Researcher: The target is a type III secretion protein from Pantoea cypripedii.

Target sequence: MSPNLFHKLGELNRRRKLQCLAKLDEMQRTIARLDARIADNEQARKQALLSIKQAMLHLTLLQSVGTQEVYDVRLLEAAMRRNILQLETEAEQYQKDKIRHESEAQDLRKIARYFGVKEEKMVRAGARSQKDTCQH

Starting binder sequence: SASSRLLMFFIKVAIPMLKNPAFNSKDLAEALLKIAKRREKKEEEDPGSESEEAKELREEALEAAEEALAKA

In silico complex, binder last:
Amino acid sequence: MSPNLFHKLGELNRRRKLQCLAKLDEMQRTIARLDARIADNEQARKQALLSIKQAMLHLTLLQSVGTQEVYDVRLLEAAMRRNILQLETEAEQYQKDKIRHESEAQDLRKIARYFGVKEEKMVRAGARSQKDTCQH
Amino acid sequence: SASSRLLMFFIKVAIPMLKNPAFNSKDLAEALLKIAKRREKKEEEDPGSESEEAKELREEALEAAEEALAKA
Repeated sequence: MSPNLFHKLGELNRRRKLQCLAKLDEMQRTIARLDARIADNEQARKQALLSIKQAMLHLTLLQSVGTQEVYDVRLLEAAMRRNILQLETEAEQYQKDKIRHESEAQDLRKIARYFGVKEEKMVRAGARSQKDTCQH
Repeated sequence: SASSRLLMFFIKVAIPMLKNPAFNSKDLAEALLKIAKRREKKEEEDPGSESEEAKELREEALEAAEEALAKA
């Protein structure tokens, strides 16, 4: 088998490896975006809970039964707490998506390794073939 | 009154929550819209019943709630 064929096969495997590494890089960028969304979600949830807690400390001091303002405060509090629960659900979904992308990234690393080994084998075979040709 | 100040505090917290794209805020926008419209009607029936600060907050809340609902 000619040295030129081994070089071409080595280049093919190198290109396949690089294609996998490019996909891996995009997957890692997606994971980073999901991490940022999880962090923003946690900060928003913590800020909302702190605000509600501070306001609720004052509500126990206001034993005004039946005022429209107290009813409206309870309405807003309930809506805020439902929104906080929705943020928890969204964070759970982001975590599931992250785990899926991490699994795909692992698979891509294995495939890139495989093409890297094949590339190395073609380089070695090409070097042996070149040496044999020159001896003659 | 203390009840009115507490309500204004919750409205002040609700507005930036509605503007934050990390929140899905349909329920909050509907609640705030209901409250803002009720207070607007009460001011029409009894002019001068709201302070200028309360009127400005109500108008800001109404705008934020309507914008949030339009995105839903």

Modeller: Every structure and binding outcome here is computed, not measured.

Researcher: How do F10->M and I35->V in the binder affect binding?

Modeller: Predicted binding improves, making this the running best. In the binder's first helix, M10 keeps phenylalanine's contacts with target A55, V73, L76, E77 and M80. In the second, V35 retains target D72 and L76 but loses L75. Flexible methionine may suit this largely hydrophobic patch, though neither substitution is isolated.

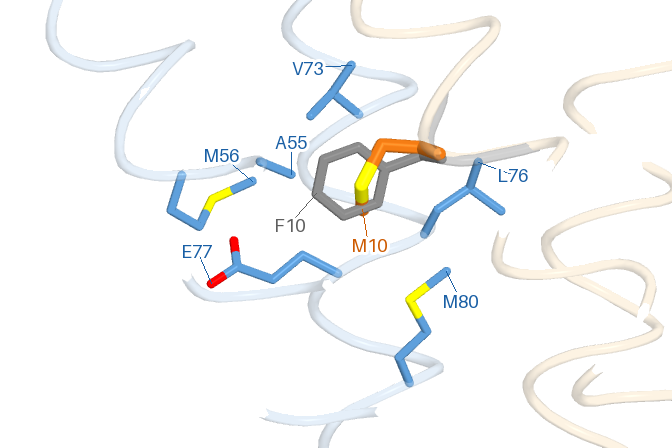
F10->M beside target V73, L76 and M80, with the old side chain gray, the new one orange and target residues blue. In every panel, a dashed line is a polar contact in that particular model; the text goes by what most predictions agree on, which may be fewer bonds.

Researcher: If the binder carried M10->Y and S25->T, would it bind more strongly?

Modeller: No, it is predicted to weaken. Y10 keeps methionine's partners and adds a hydrogen bond to target E77, while loop residue T25 moves its hydrogen bond from target N83 to Q86. A rigid, polar ring may fit poorly at position 10.

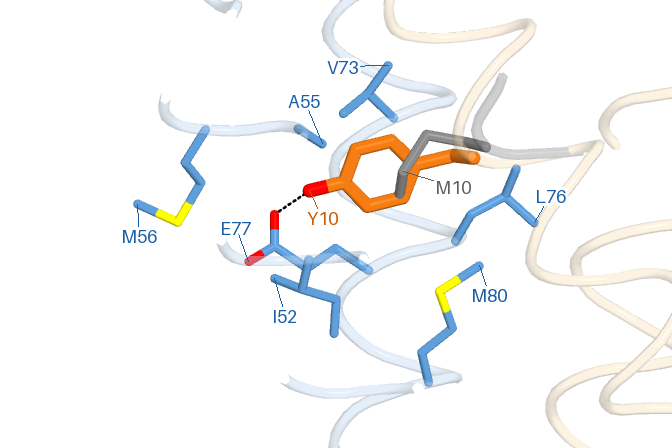
M10->Y among target V73, E77 and M80.

Researcher: Do P16->K and A22->L undermine the running best?

Modeller: No, they build on its predicted binding and are carried forward. In the loop, A22 only grazes target L87 and E90, whereas the longer L22 rests against target D40. Position 16 makes no lasting contact either way, so any contribution from it is probably indirect.

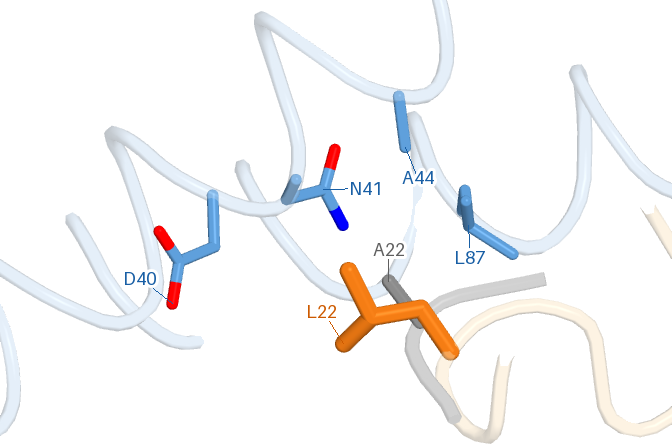
A22->L near target D40, A44 and L87.

Researcher: Which way does binding move with F9->K and M10->L?

Modeller: Neither way in the prediction, so the running best stays. K9 keeps target A55 but loses S51. L10 holds target V73 and M80, trading A55, L76 and E77 for M56. Another aliphatic side chain seems acceptable there.

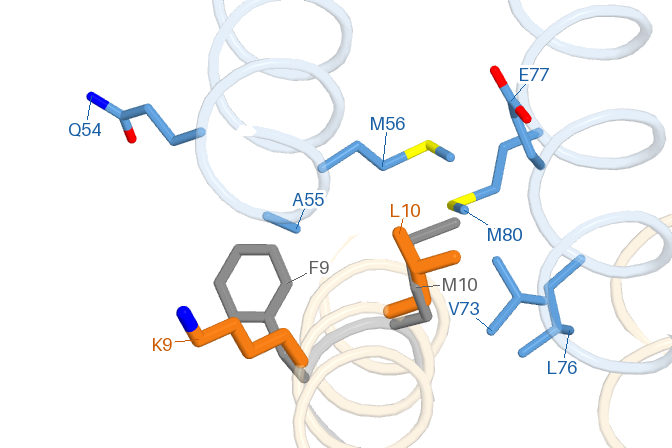
M10->L and F9->K near target A55, M56 and M80.

Researcher: Describe the effect of F23->L, S25->H, D27->Y and V35->R.

Modeller: Predicted binding suffers badly. Loop residue F23 spans target A44, A48, N83 and L87; leucine keeps only A44 and a backbone hydrogen bond to N83. H25 scarcely reaches the target, and Y27 forfeits the salt bridge to target R82. R35 pairs with target D72 but leaves L76. Lost hydrophobic cover may matter, but the blame cannot be divided.

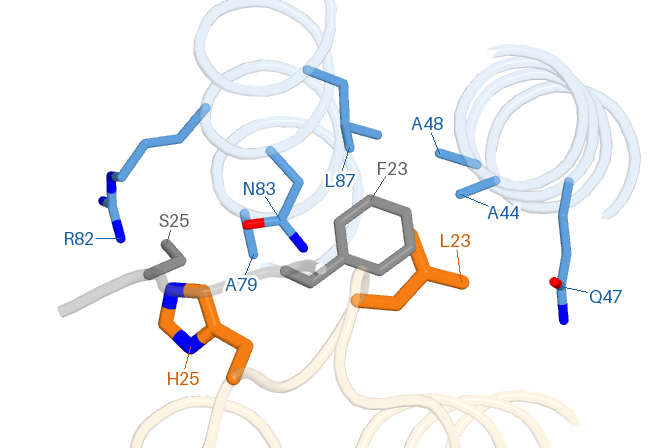
F23->L and S25->H near target A44, N83 and L87.

Researcher: Would S3->T and K42->Y strengthen binding?

Modeller: No, it is expected to stay about the same. T3 loosens its contact with target E69, and Y42 exchanges a salt bridge to E69 for packing against target Q68. New polar links, from binder S4 to target E69 and binder R39 to target D72, may compensate.

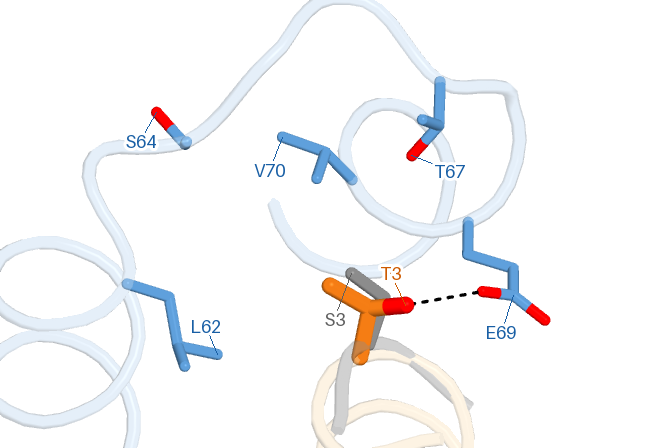
S3->T near target L62, E69 and V70.

Researcher: Do S3->A, S4->K, V13->I and L22->P set the binder back?

Modeller: No, the design keeps pace in the prediction without replacing the running best. A3 and K4 lie against target E69, I13 keeps valine's contacts with target S51 and M80, and P22 shifts from target D40 to A44 and L87.

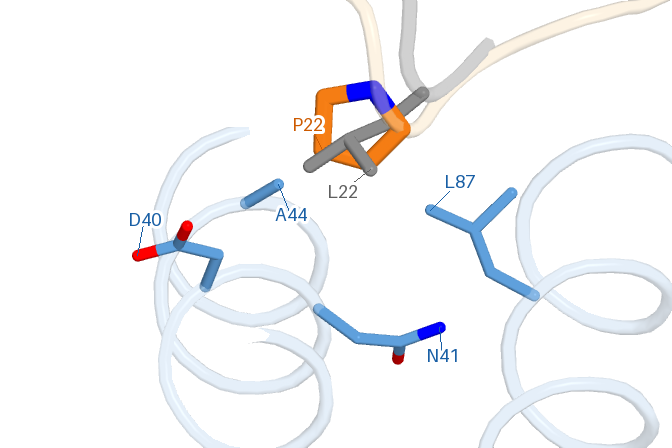
L22->P near target D40, A44 and L87.

Researcher: In which direction do M17->W, F23->N, D27->E and R38->S take binding?

Modeller: Downward, by prediction. W17 reaches further than methionine, to target A44, N83, I84 and L87, but small, polar N23 only brushes the patch phenylalanine covered. E27 preserves the salt bridge to target R82, while S38 loses the one to D72. Tryptophan apparently cannot offset these losses.

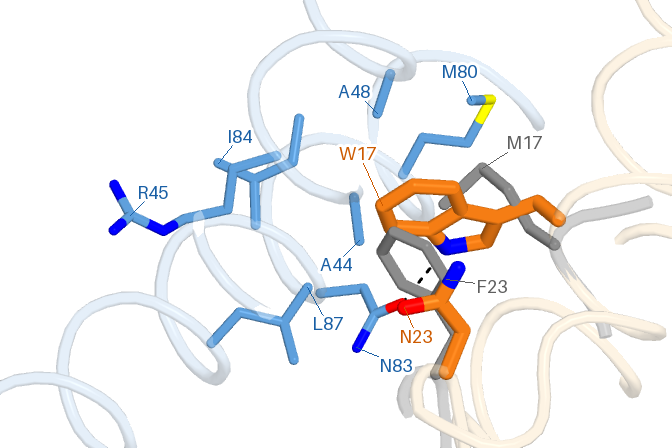
M17->W and F23->N among target A44, N83 and L87.

Researcher: What is the effect of S3->A, F9->M, V13->I and D27->E?

Modeller: Modelled binding improves, and this becomes the running best. A3 stays on target E69, M9 trades target S51 for H58 while keeping A55, and the larger I13 adds target I52. The longer E27 packs against target R82 as well as pairing with it. Snugger packing is a plausible cause, though S3->A and V13->I brought no gain in other company.

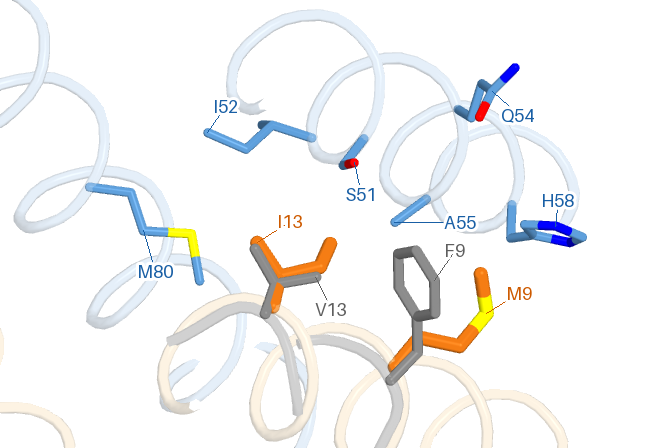
V13->I and F9->M near target I52, A55 and H58.

Researcher: With A31->Y and R38->V, would binding get stronger?

Modeller: No, the prediction hardly changes. In the second helix, Y31 settles on target L75 and A79, which alanine only skimmed. V38 gives up target Q68 and the salt bridge to D72. Either the effects cancel or both are small.

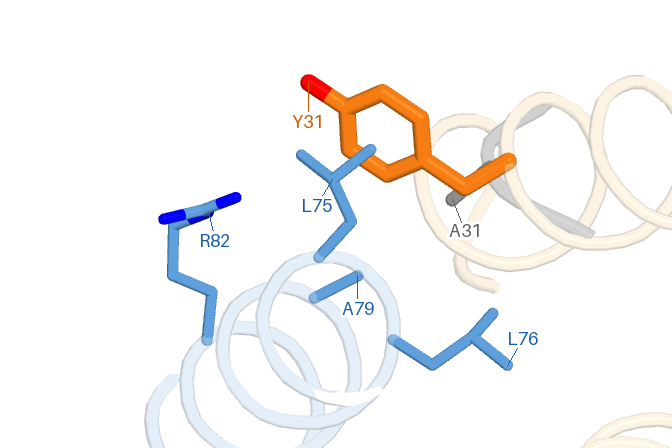
A31->Y beside target L75 and A79.

Researcher: Do A2->F and F23->D compromise the running best?

Modeller: Yes, predicted binding falls. F2 gains packing on target H58 and L62, but D23 replaces broad contact with target A44, A48, N83, I84 and L87 with just a hydrogen bond to N83. A charged group seems ill suited to this mostly nonpolar surface.

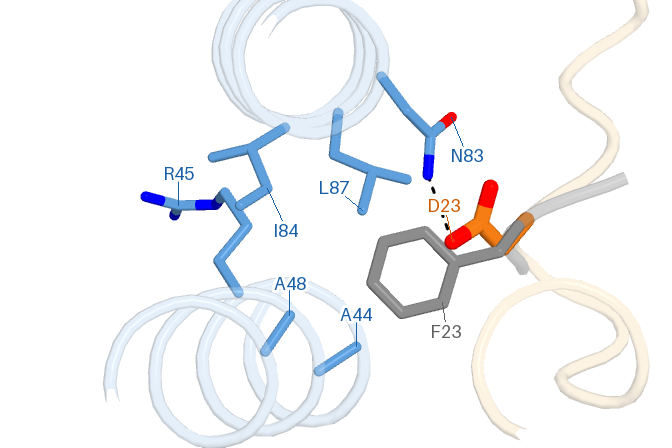
F23->D near target A44, N83 and L87.

Researcher: Does binding go up or down with S4->K and A31->E?

Modeller: Neither, according to the prediction. K4 moves onto target E69 as binder A3 leaves it, and E31 rests on target A79. Neither new charge forms a salt bridge, which may explain the indifference.

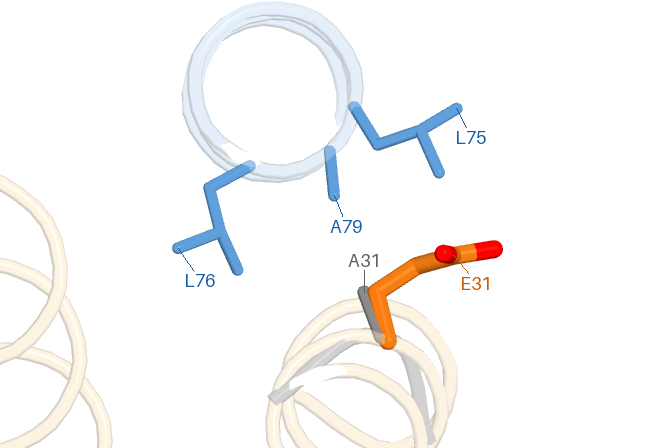
A31->E near target L75, L76 and A79.

Researcher: How would you characterise L6->P with V35->W?

Modeller: Predicted binding is essentially unaltered. P6 keeps target H58 and L59, exchanging A55 and V73 for L62, while W35 keeps target D72 but loses L76. Proline usually strains a helix, but may be tolerated this near its start.

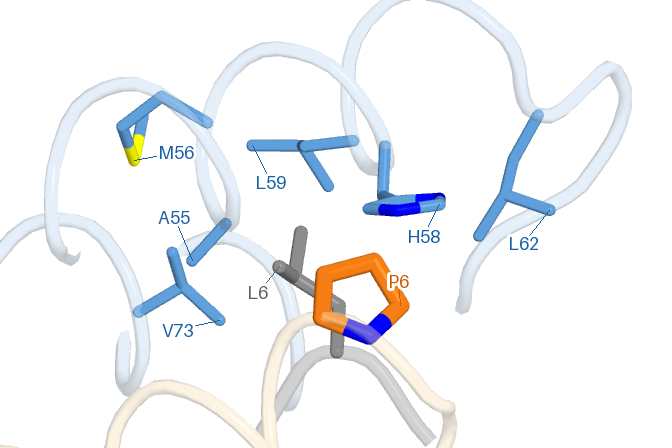
L6->P among target H58, L59 and L62.

Researcher: Would a binder with A2->V, L6->F, A31->W and R39->M hold on more tightly?

Modeller: No, it is expected to weaken. V2 meets target L62, F6 leaves target A55 for L62 and E69, and W31 lies across target D72, L75 and L76. M39 loses arginine's faint touch on target E69. Meanwhile, binder L7 comes away from target E69, D72 and V73, suggesting that the bulky rings displace existing packing.

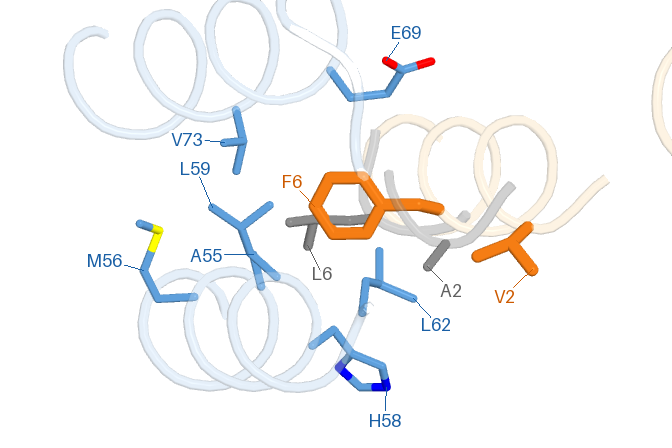
L6->F and A2->V near target L59, L62 and V73.

Researcher: Do M10->W and L22->Y work against the running best?

Modeller: Yes, they lower predicted binding. W10 gains target I52 and A55 but loses L76, and binder L6 and I13 lose their hold on those same newly covered residues. Y22 adds a hydrogen bond to target D40 and packing on A44 and L87. As with tyrosine, a large ring at position 10 may crowd the interface.

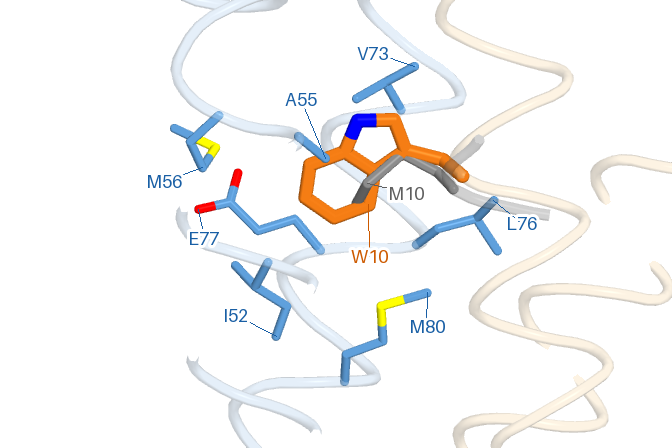
M10->W among target I52, A55 and M80.

Researcher: Which way do A3->R and S4->I shift binding?

Modeller: No shift is predicted. R3 leaves target E69 to hydrogen-bond with S64 and lie against T67 and V70, while I4 takes up contact with E69. These contacts at the helix tip seem to add little.

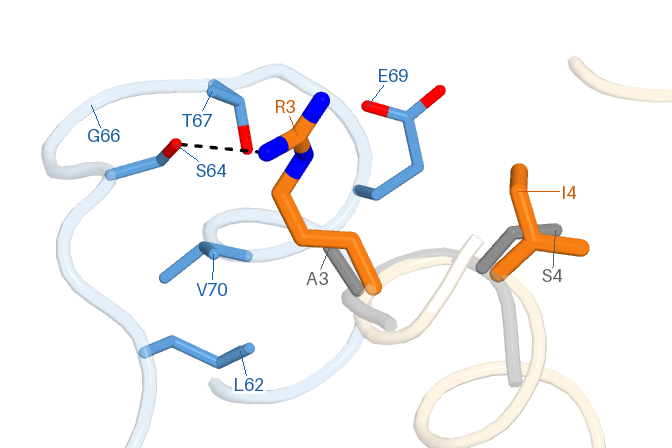
A3->R and S4->I near target S64, T67 and E69.

Researcher: What effect does A3->R have alongside E27->G?

Modeller: Modelled binding is about the same. R3 lies against target T67 and V70 as well as E69. Glycine, lacking a side chain, loses the salt bridge to target R82, so that pairing looks dispensable unless R3 compensates.

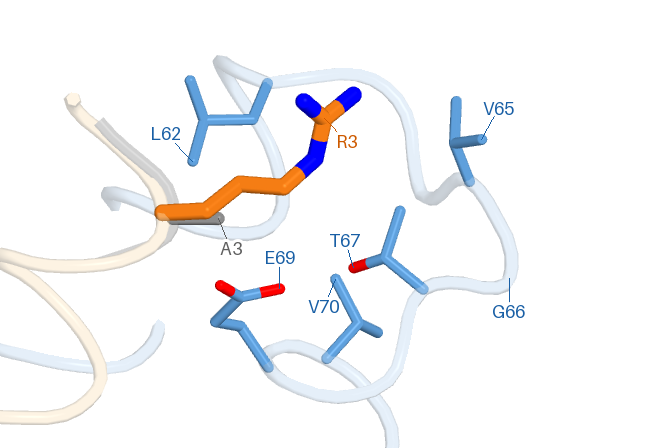
A3->R beside target T67, E69 and V70.

Researcher: Would L22->I, A31->K, R39->Q and S51->T make binding stronger?

Modeller: No, the prediction stays level. I22 adds target A44 and L87 to D40, but neighbouring binder F23 loses target I84. K31 rests on target L75 and A79, Q39 grazes target D72 instead of E69, and binder position 51 remains away from the interface.

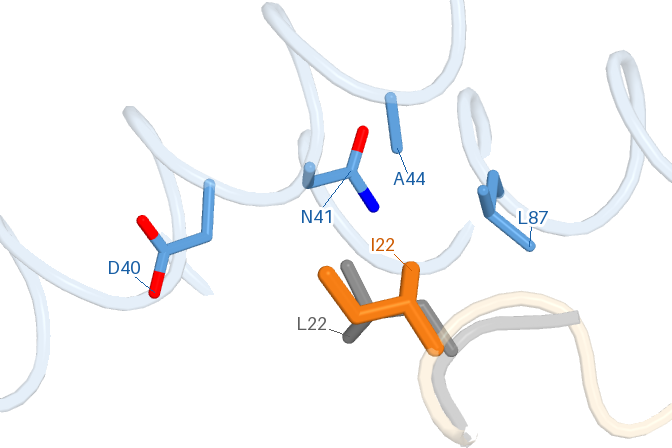
L22->I near target D40, A44 and L87.

Researcher: Do K34->V and R38->H undercut the running best?

Modeller: No, predicted binding keeps pace. V34 sits against target L75, which lysine barely reached. H38 replaces the salt bridge to target D72 with hydrogen bonds to Q68 and D72, apparently a fair exchange.

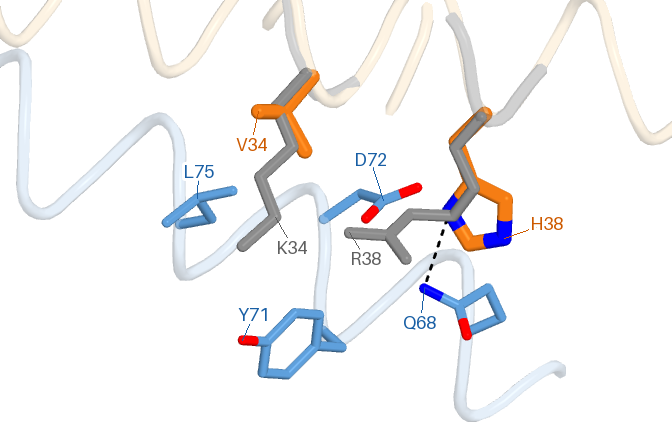
R38->H and K34->V near target Q68, D72 and L75.

Researcher: Which design is best overall?

Modeller: The one carrying S3->A, F9->M, F10->M, V13->I, P16->K, A22->L, D27->E and I35->V. Its modelled interface is confident, and its predicted binding is far better than the starting binder's.

Final sequence: SAASRLLMMMIKIAIKMLKNPLFNSKELAEALLKVAKRREKKEEEDPGSESEEAKELREEALEAAEEALAKA

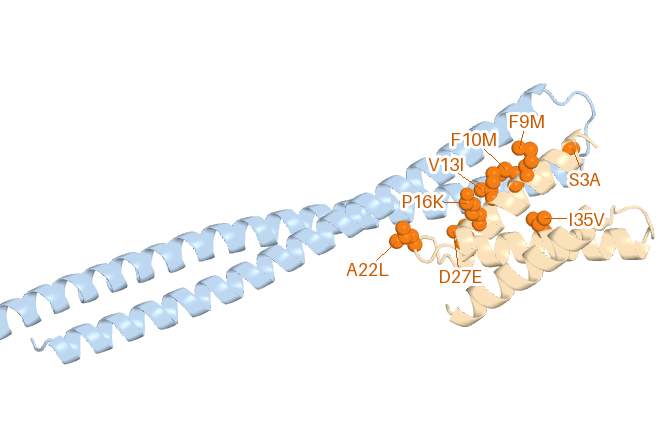
The final complex, with the target pale blue, the binder pale orange and side chains that differ from the start as orange spheres.

Researcher: What does this target want from a binder?

Modeller: The predictions favour a hydrophobic first-helix face, with binder L6, L7, M9, M10, I13 and M17 covering the target from A48 to L59 and from V73 to M80. Position 10 does best with methionine or leucine. In the loop, they favour F23 over target A44, A48, I84 and L87, since every design replacing it fares worse, with a nonpolar neighbour such as L22. On the second helix, binder L28, L32 and V35 cover target L76, A79 and M80, though L28 and L32 are never varied.

Salt bridges from binder E27 to target R82 and binder R38 to target D72 complement the surface but appear replaceable, and binder positions 3, 4 and 31 accept varied side chains. Because substitutions come in groups, individual credit is inferred. With that caution, the predictions argue against large rings at position 10, smaller or polar residues at 23, and added bulk that dislodges neighbouring contacts.